A tryptophan in a surface loop is the most distinctive residue of this site on the DNA mismatch repair protein MutT from Pseudomonadota. Nearby strands add histidines, arginines and several nonpolar side chains, and a 65-residue minibinder faces the site with its second and third helices.

Target sequence: MRERRSARLFVVSPCRKVLLFRFVHKEGALAGHDHWATPGGGLEEGETFQVAAIRELREETGIQVSAVGESVANRRFPMLMPSGEMVISIEQYFVVRAQTQALSRSEWTAHETQVMADHHWWSADELRSTEKTVWPESIVAVLEAGVFESPTWNRALAP

Starting binder sequence: MSYKEKIELAREMTEKNLPLAMILYAILRSAFIAGGVSSGEITKEEGRLFREFNREFEEYMERLR

This is the structural model for those sequences.
Amino acid sequence: MRERRSARLFVVSPCRKVLLFRFVHKEGALAGHDHWATPGGGLEEGETFQVAAIRELREETGIQVSAVGESVANRRFPMLMPSGEMVISIEQYFVVRAQTQALSRSEWTAHETQVMADHHWWSADELRSTEKTVWPESIVAVLEAGVFESPTWNRALAP
Amino acid sequence: MSYKEKIELAREMTEKNLPLAMILYAILRSAFIAGGVSSGEITKEEGRLFREFNREFEEYMERLR
């Protein structure tokens, strides 16, 4: 299987909420998918994970930062792509502390416009009680281990 | 084969036939992300079993780095 590297973001607000987007796939191998997930996406050629995190954050939310810190979680798992290709997904997660919950969609790509149906700022309580599909499943554990109160990442989520 | 049976096979195969377990995992993950539990296509018990398997499988994959 081909490796696909992605940068993902825990975008947190002063109100102790995390930003998730609703992804709805109407076509392709993922047709029928309707789930909530963290912002982020695949690395472009030549990008580091940090550079990709900064770019994806701006594109999807309009939030601009000059740098991100070290990743707070890493994941490696087999994944089905919309194309029908199976890949080994390699994800690194970065915390961004937003000043407000205001977002901009002005830099959304055509693909993002087609699949990103909604956004919501989720509390930990909402995440624990929701019947909706939320990915990754470890969000609550990461946020409550210190992300809401400190930039220190939770070692239980690291290799 | 039911989702429960696929999950059980994937767990059994993780150490015995990792390529098969990886294919099963990707298919299972896709089905669970598609909202199969909320639609009723996947039972709540199958959802619980998948979440347990997902945690174990990701830990195993991480150890193989």
């Amino acid at each position: 299987m081909r490796e696909r590297r992605s940068a993902r973001l825990f975008v947190v607000s002063p109100c102790r909420k995390v930003l998730l987007f609703r992804f709805v796939h109407k076509e392709g191998a993922l047709a029928g998918h309707d789930h909530w997930a963290t912002p982020g996406g695949g690395l472009e050629e030549g990008e580091t994970f940090q550079v990709a995190a900064i770019r994806e954050l701006r594109e999807e939310t309009g939030i601009q930062v000059s740098a991100v810190g070290e990743s707070v979680a890493n994941r490696r798992f087999p994944m089905l792509m919309p194309s029908g290709e199976m890949v080994i997904s390699i994800e690194q997660y970065f915390v961004v502390r937003a000043q407000t919950q205001a977002l901009s969609r002005s830099e959304w790509t055509a693909h993002e416009t087609q699949v990103m149906a909604d956004h919501h700022w989720w509390s930990a309580d909402e995440l624990r009680s929701t019947e909706k599909t939320v990915w990754p499943e470890s969000i609550v554990a990461v946020l409550e281990a210190g992300v809401f109160e400190s930039p220190t990442w939770n070692r239980a989520l690291a290799p | 084969m039911s989702y429960k049976e696929k999950i059980e096979l994937a767990r059994e195969m993780t150490e015995k036939n990792l390529p098969l377990a990886m294919i099963l995992y990707a298919i299972l993950r896709s089905a669970f992300i598609a909202g199969g539990v909320s639609s009723g296509e996947i039972t709540k018990e199958e959802g619980r079993l998948f979440r347990e398997f997902n945690r174990e499988f990701e830990e195993y994959m991480e150890r193989l780095r």

All structures and binding changes here are computed predictions, not measurements. Each variant is made from the current lead, the best design so far, and compared with it.

Q: Is it true, as my colleague thinks, that the R29→Q variant is predicted to bind more poorly than the starting design?

A: Yes, predicted binding falls, and the starting design remains the lead. Binder R29, in helix 2, lies against target F77, M79 and W135. Its long side chain may supply cover that glutamine cannot in this setting, but the variant cannot be placed reliably on the target, so contacts cannot confirm that.

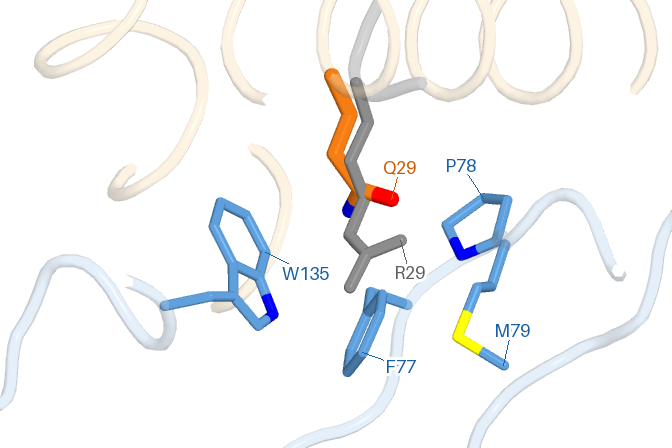
R29→Q, with the old side chain in gray, the new one in orange, and target F77, P78, M79 and W135 in blue. These views use one predicted model apiece and draw its polar contacts as dashes; some don't hold up in repeat predictions, and the text doesn't count them.

Q: Should I expect F32→Y/I33→L to leave predicted binding intact, or change it?

A: Change it, for the better, and both mutations are carried forward. In helix 2, Y32 keeps the backbone hydrogen bond to target T133 and adds packing against T133 and W135. L33 touches target H33, H35 and W135 as isoleucine does, and gains a backbone-to-backbone hydrogen bond with target D34.

Elsewhere, binder K44 gains a salt bridge to target E131, while binder R51 loses one to E137. Binder A26 and R29 lose contact with target P78 and M79, respectively. A closer fit around the tryptophan loop probably outweighs these losses, though neither mutation can be credited alone.

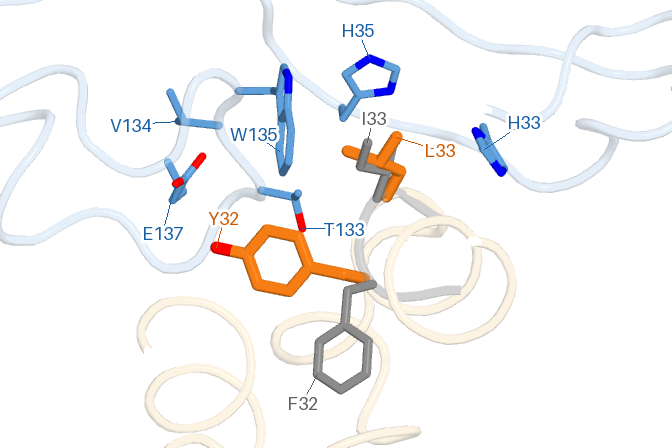
F32→Y/I33→L beside target H33, H35, T133 and W135.

Q: Is predicted binding gained or reduced with L33→R?

A: Reduced, and sharply, so leucine stays. Binder L33 nestles against target H33, H35 and W135, whereas the arginine variant has no dependable modelled position. A long, charged side chain plausibly suits this aromatic cluster much less than a compact, nonpolar one.

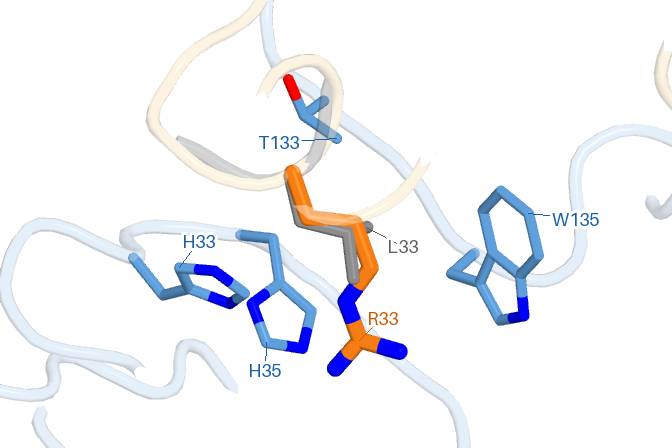
L33→R with target H33, H35, T133 and W135.

Q: My colleague expects Y25→L to bind more poorly than the current lead. Does the prediction agree?

A: Yes, it does, and tyrosine is retained. Binder Y25, in helix 2, covers target F77 and P78, but leucine reaches only P78. Among other shifts, binder R29 gains a hydrogen bond to the P78 backbone, and binder Y32 loses its bond to target T133. The missing contact between aromatic rings is a likely cost.

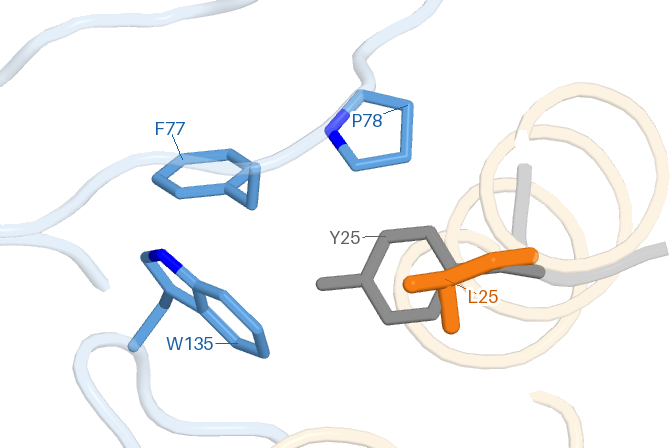
Y25→L near target F77, P78 and W135.

Q: Should I expect R65→Q to preserve modelled binding, or alter it?

A: Preserve it, more or less, and the lead keeps arginine. This residue at the binder's C-terminal tip rests against target R76 in both versions. Glutamine removes a close pairing of positive charges, but that repulsion apparently costs little at the end of the chain.

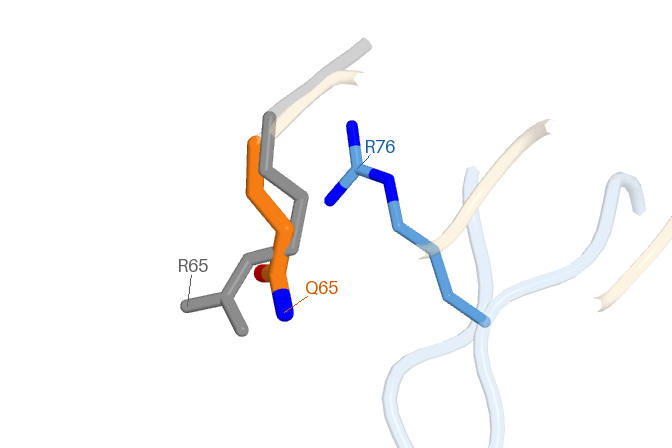
R65→Q next to target R76.

Q: Does M22→H raise or lower predicted binding?

A: It lowers it, so methionine stays. Both side chains reach from helix 2 to target M1 and P78. In the variant, binder M61 gains contact with P78, while binder Y32 loses its backbone hydrogen bond to target T133. The contacts give no clear cause, although flexible, nonpolar methionine may suit these neighbours better than a polar ring.

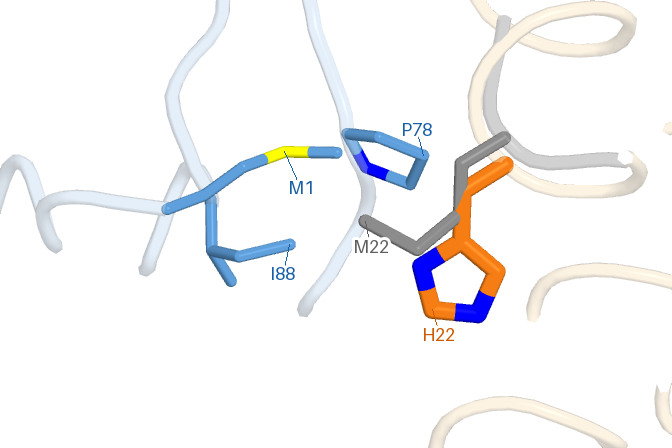
M22→H with target M1, P78 and I88.

Q: Is my colleague right that E62→M weakens predicted binding?

A: No, it is predicted to bind more strongly and becomes the current lead. Binder E62, in helix 3, only grazes target R76, whereas methionine lies along both R75 and R76. An acid might seem the natural partner for arginines, but their side chains also have hydrocarbon stems, and covering those appears more useful here than a loosely placed opposite charge.

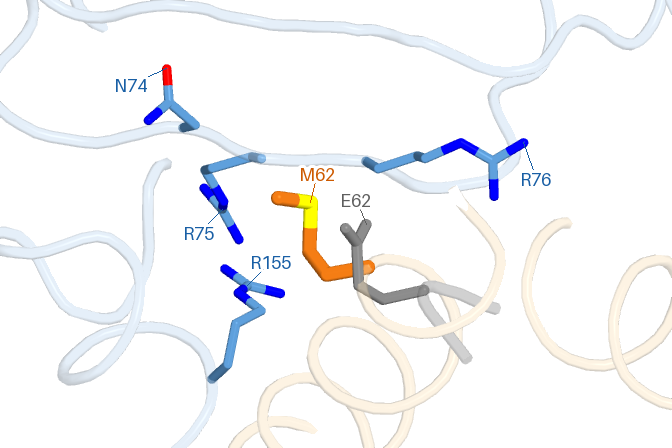
E62→M beside target N74, R75 and R76.

Q: Will S38→Q leave computed binding intact, or change it?

A: It leaves it essentially intact and is not adopted. Binder S38, in the loop between helices 2 and 3, just brushes target E131. Glutamine reaches target K132 and hydrogen-bonds to the T133 backbone. These added contacts may merely repay the cost of ordering a flexible side chain and displacing water.

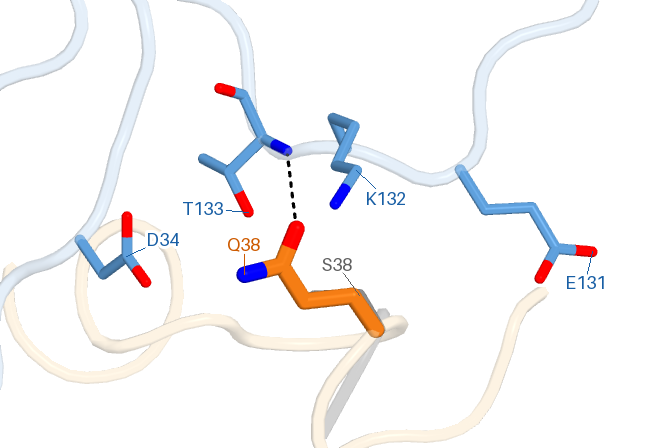
S38→Q near target E131, K132 and T133.

Q: Is modelled binding gained or reduced with N54→Y?

A: Neither; it is about the same, and asparagine stays. Binder N54, in helix 3, hydrogen-bonds to target E137. Tyrosine instead leans on target W135 and E137 and bonds to the target backbone at S138. Meanwhile, binder Y32 loses its hydrogen bond to target T133, binder K44 loses its salt bridge to E131, and binder E58 escapes the like charge of E137. Gains and losses seem to cancel.

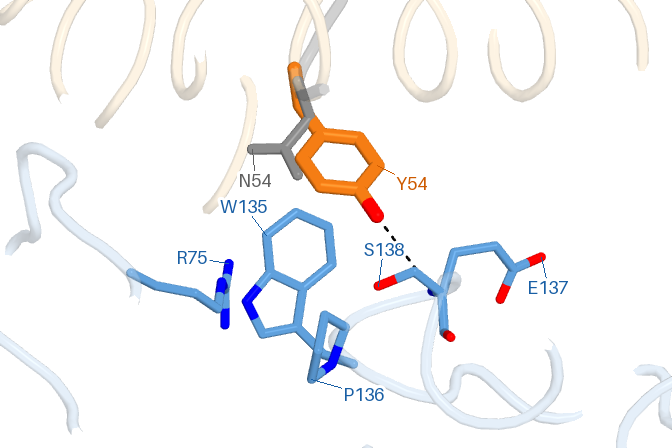
N54→Y with target W135, E137 and S138.

Q: My colleague thinks R55→S binds more poorly than the current lead. Is that the prediction?

A: No, predicted binding is comparable, and the lead is unchanged. Binder R55, in helix 3, has only a marginal contact with target E137, and serine has no lasting contact at all. Despite their opposite charges, R55 and E137 seem to gain little from each other.

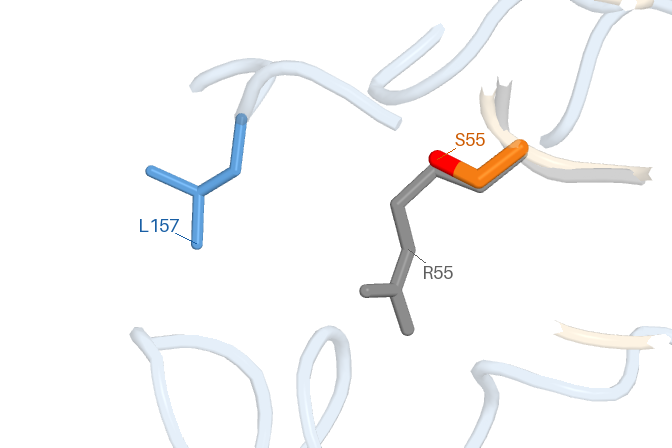
R55→S with target L157.

Q: Should I expect E59→D to maintain predicted binding, or shift it?

A: Maintain it, so the lead keeps glutamate. Neither acid at this helix 3 position makes a consistent contact with the target, which probably explains why shortening the side chain matters so little.

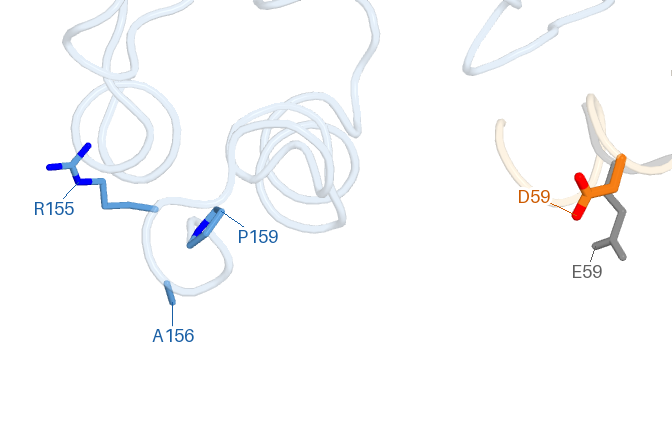
E59→D with target R155, A156 and P159.

Q: Does predicted binding rise or fall with L33→Y?

A: It falls steeply, and leucine is retained. Tyrosine keeps the contacts with target H33, H35 and W135 and the backbone bond to D34, and even reaches T133. However, neighbouring binder Y32 loses both its hydrogen bond to T133 and its packing against W135, and binder R65 parts from target R76. The larger ring may crowd Y32 out of place. Together with the arginine result, this suggests that room at binder position 33 is limited.

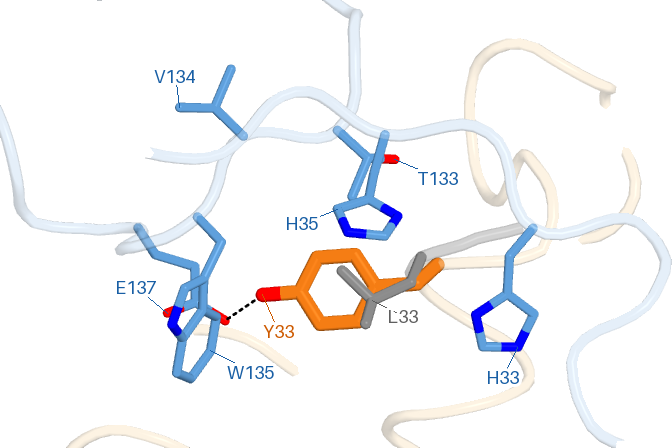
L33→Y beside target H33, H35, T133 and W135.

Q: Is it true, as my colleague suspects, that R55→H lowers computed binding?

A: No, it is much the same, and the mutation is set aside. Like serine, histidine gives up arginine's faint contact with target E137 and finds no stable replacement. Three quite different side chains fare alike, suggesting that this position lies outside the working interface.

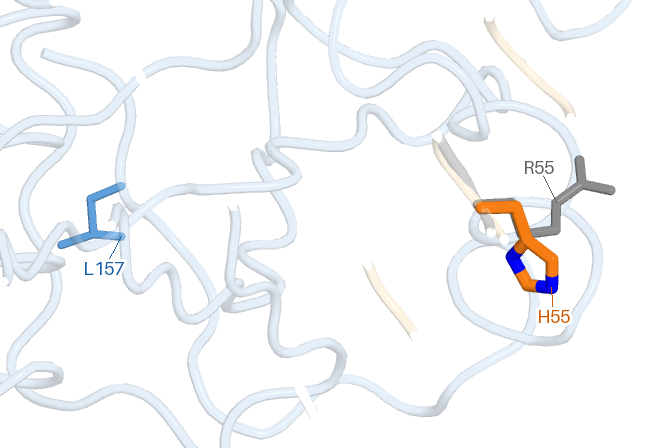
R55→H with target L157.

Q: Should I expect E58→H/R65→E to leave predicted binding intact, or change it?

A: Change it, for the worse, so neither mutation is kept. Binder E58, in helix 3, forms a salt bridge with target R75 and touches F77, although it sits near negatively charged E137. Histidine avoids that repulsion but is left with only packing against R75. Binder position 65 still touches target R76, with no new salt bridge. Binder M62 gains contact with target N74, and binder M61 loses a backbone hydrogen bond to R76. The lost R75 bridge is a plausible cause, but the two mutations are not tested separately.

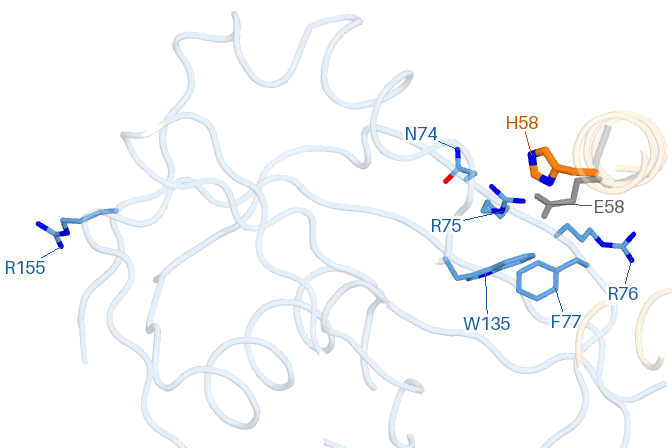
E58→H near target R75, R76 and F77.

Q: Is predicted binding gained or reduced with R29→Q in the current lead?

A: Gained, and glutamine is carried forward. Here binder R29 lies against target F77 and W135. Glutamine keeps the W135 contact and hydrogen-bonds to the backbone of target P78. Binder N54 also settles against W135 and E137, and binder M61 against P78, while binder S30 loses a backbone hydrogen bond to target H33.

The same mutation lowers predicted binding in the starting design, but the lead now carries F32→Y/I33→L/E62→M. Perhaps, with Y32 helping to cover W135 and arginine no longer touching target M79, the long side chain has become dispensable. A mutation's effect can depend on the sequence around it.

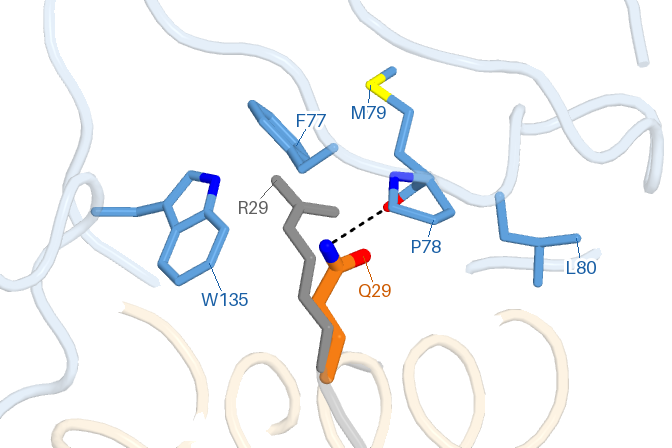
R29→Q with target F77, P78, M79 and W135.

Q: My colleague expects E58→D to bind more poorly than the current lead. Would you agree?

A: Yes, predicted binding is far weaker, and glutamate stays. Aspartate keeps a salt bridge with target R75, packs against it and adds a hydrogen bond to the R76 backbone, while binder A34 gains contact with target H33. What disappears is the contact with target F77. The shorter side chain may force helix 3 to shift to reach its partner, though the contacts alone do not explain so large a drop.

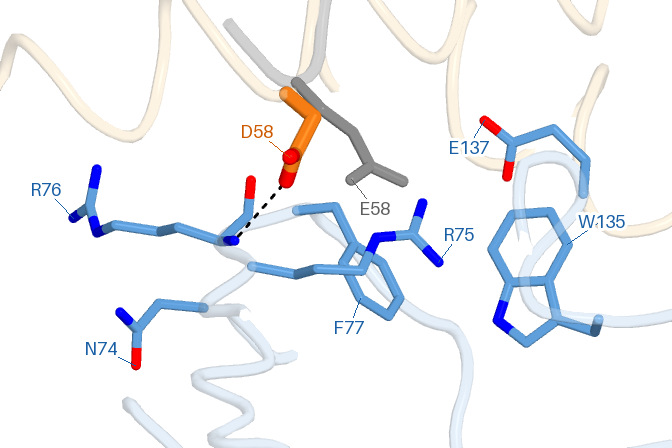
E58→D beside target R75, R76, F77 and E137.

Q: Will Q29→Y leave modelled binding as it is, or change it?

A: It changes it, much for the worse, so glutamine is retained. Tyrosine touches target F77 and W135 and hydrogen-bonds to W135, but gives up the bond to the P78 backbone. Binder S30 and A34 gain contacts with target H33, and binder R51 forms a salt bridge with E137. Against that, binder Y32 and G36 lose backbone hydrogen bonds to target T133, and binder G35 loses its bond to D34. The rigid ring probably pries the end of helix 2 and the adjoining loop away from these partners.

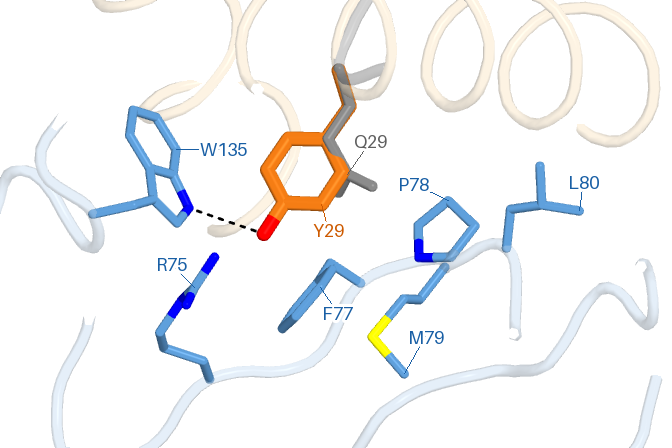
Q29→Y with target F77, P78 and W135.

Q: Is computed binding gained or reduced with A26→V?

A: Gained, and valine joins the lead. Binder A26, in helix 2, touches only target M86, whereas valine reaches P78 and M79 as well. Its two extra methyl groups appear to fill spare room in this nonpolar patch.

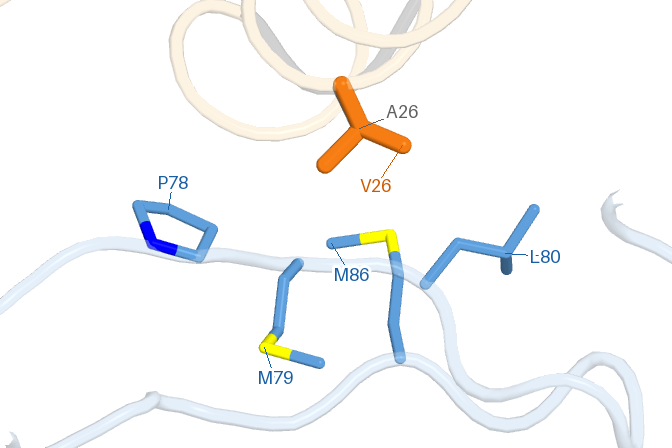
A26→V beside target P78, M79 and M86.

The best design overall carries A26→V/R29→Q/F32→Y/I33→L/E62→M. It is predicted to bind far better than the starting design, and its interface is modelled with confidence.

Final binder sequence: MSYKEKIELAREMTEKNLPLAMILYVILQSAYLAGGVSSGEITKEEGRLFREFNREFEEYMMRLR

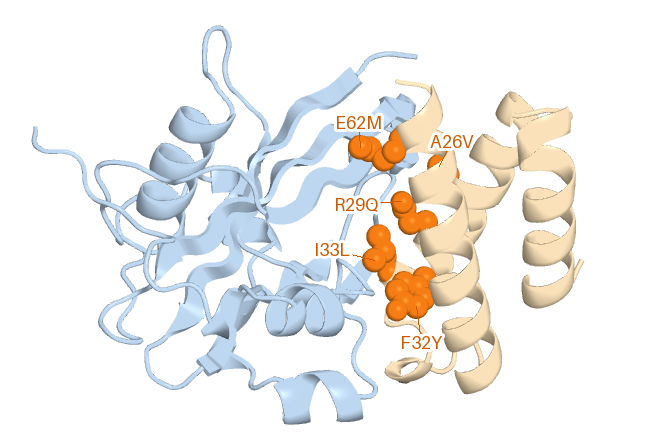
The whole final complex, with the target in pale blue, the binder in pale orange, and side chains that differ from the start as orange spheres.

The predictions favor a binder that covers both the target's W135 loop and its strand from R75 to M79. On binder helix 2, that means methionine at 22, an aromatic ring at 25 and valine at 26 for the nonpolar surface around target P78. Tyrosine at 32 and leucine at 33 are favored as a pair beside W135, with backbone hydrogen bonds tying this end of the helix and the following glycines to target D34 and T133. Glutamine is preferred at 29, but only in the later sequence background.

On binder helix 3, the predictions favor glutamate at 58, long enough to meet both target R75 and F77, and methionine at 62 against R75 and R76. Binder positions 38, 54, 55, 59 and 65 tolerate the single mutations tried without benefiting. The choices to avoid most are arginine or tyrosine at 33, tyrosine at 29 and aspartate at 58, followed by histidine at 22, leucine at 25 and the E58→H/R65→E pair. Added contacts seem most useful when they fill available space and leave the backbone hydrogen bonds to target D34 and T133 in place.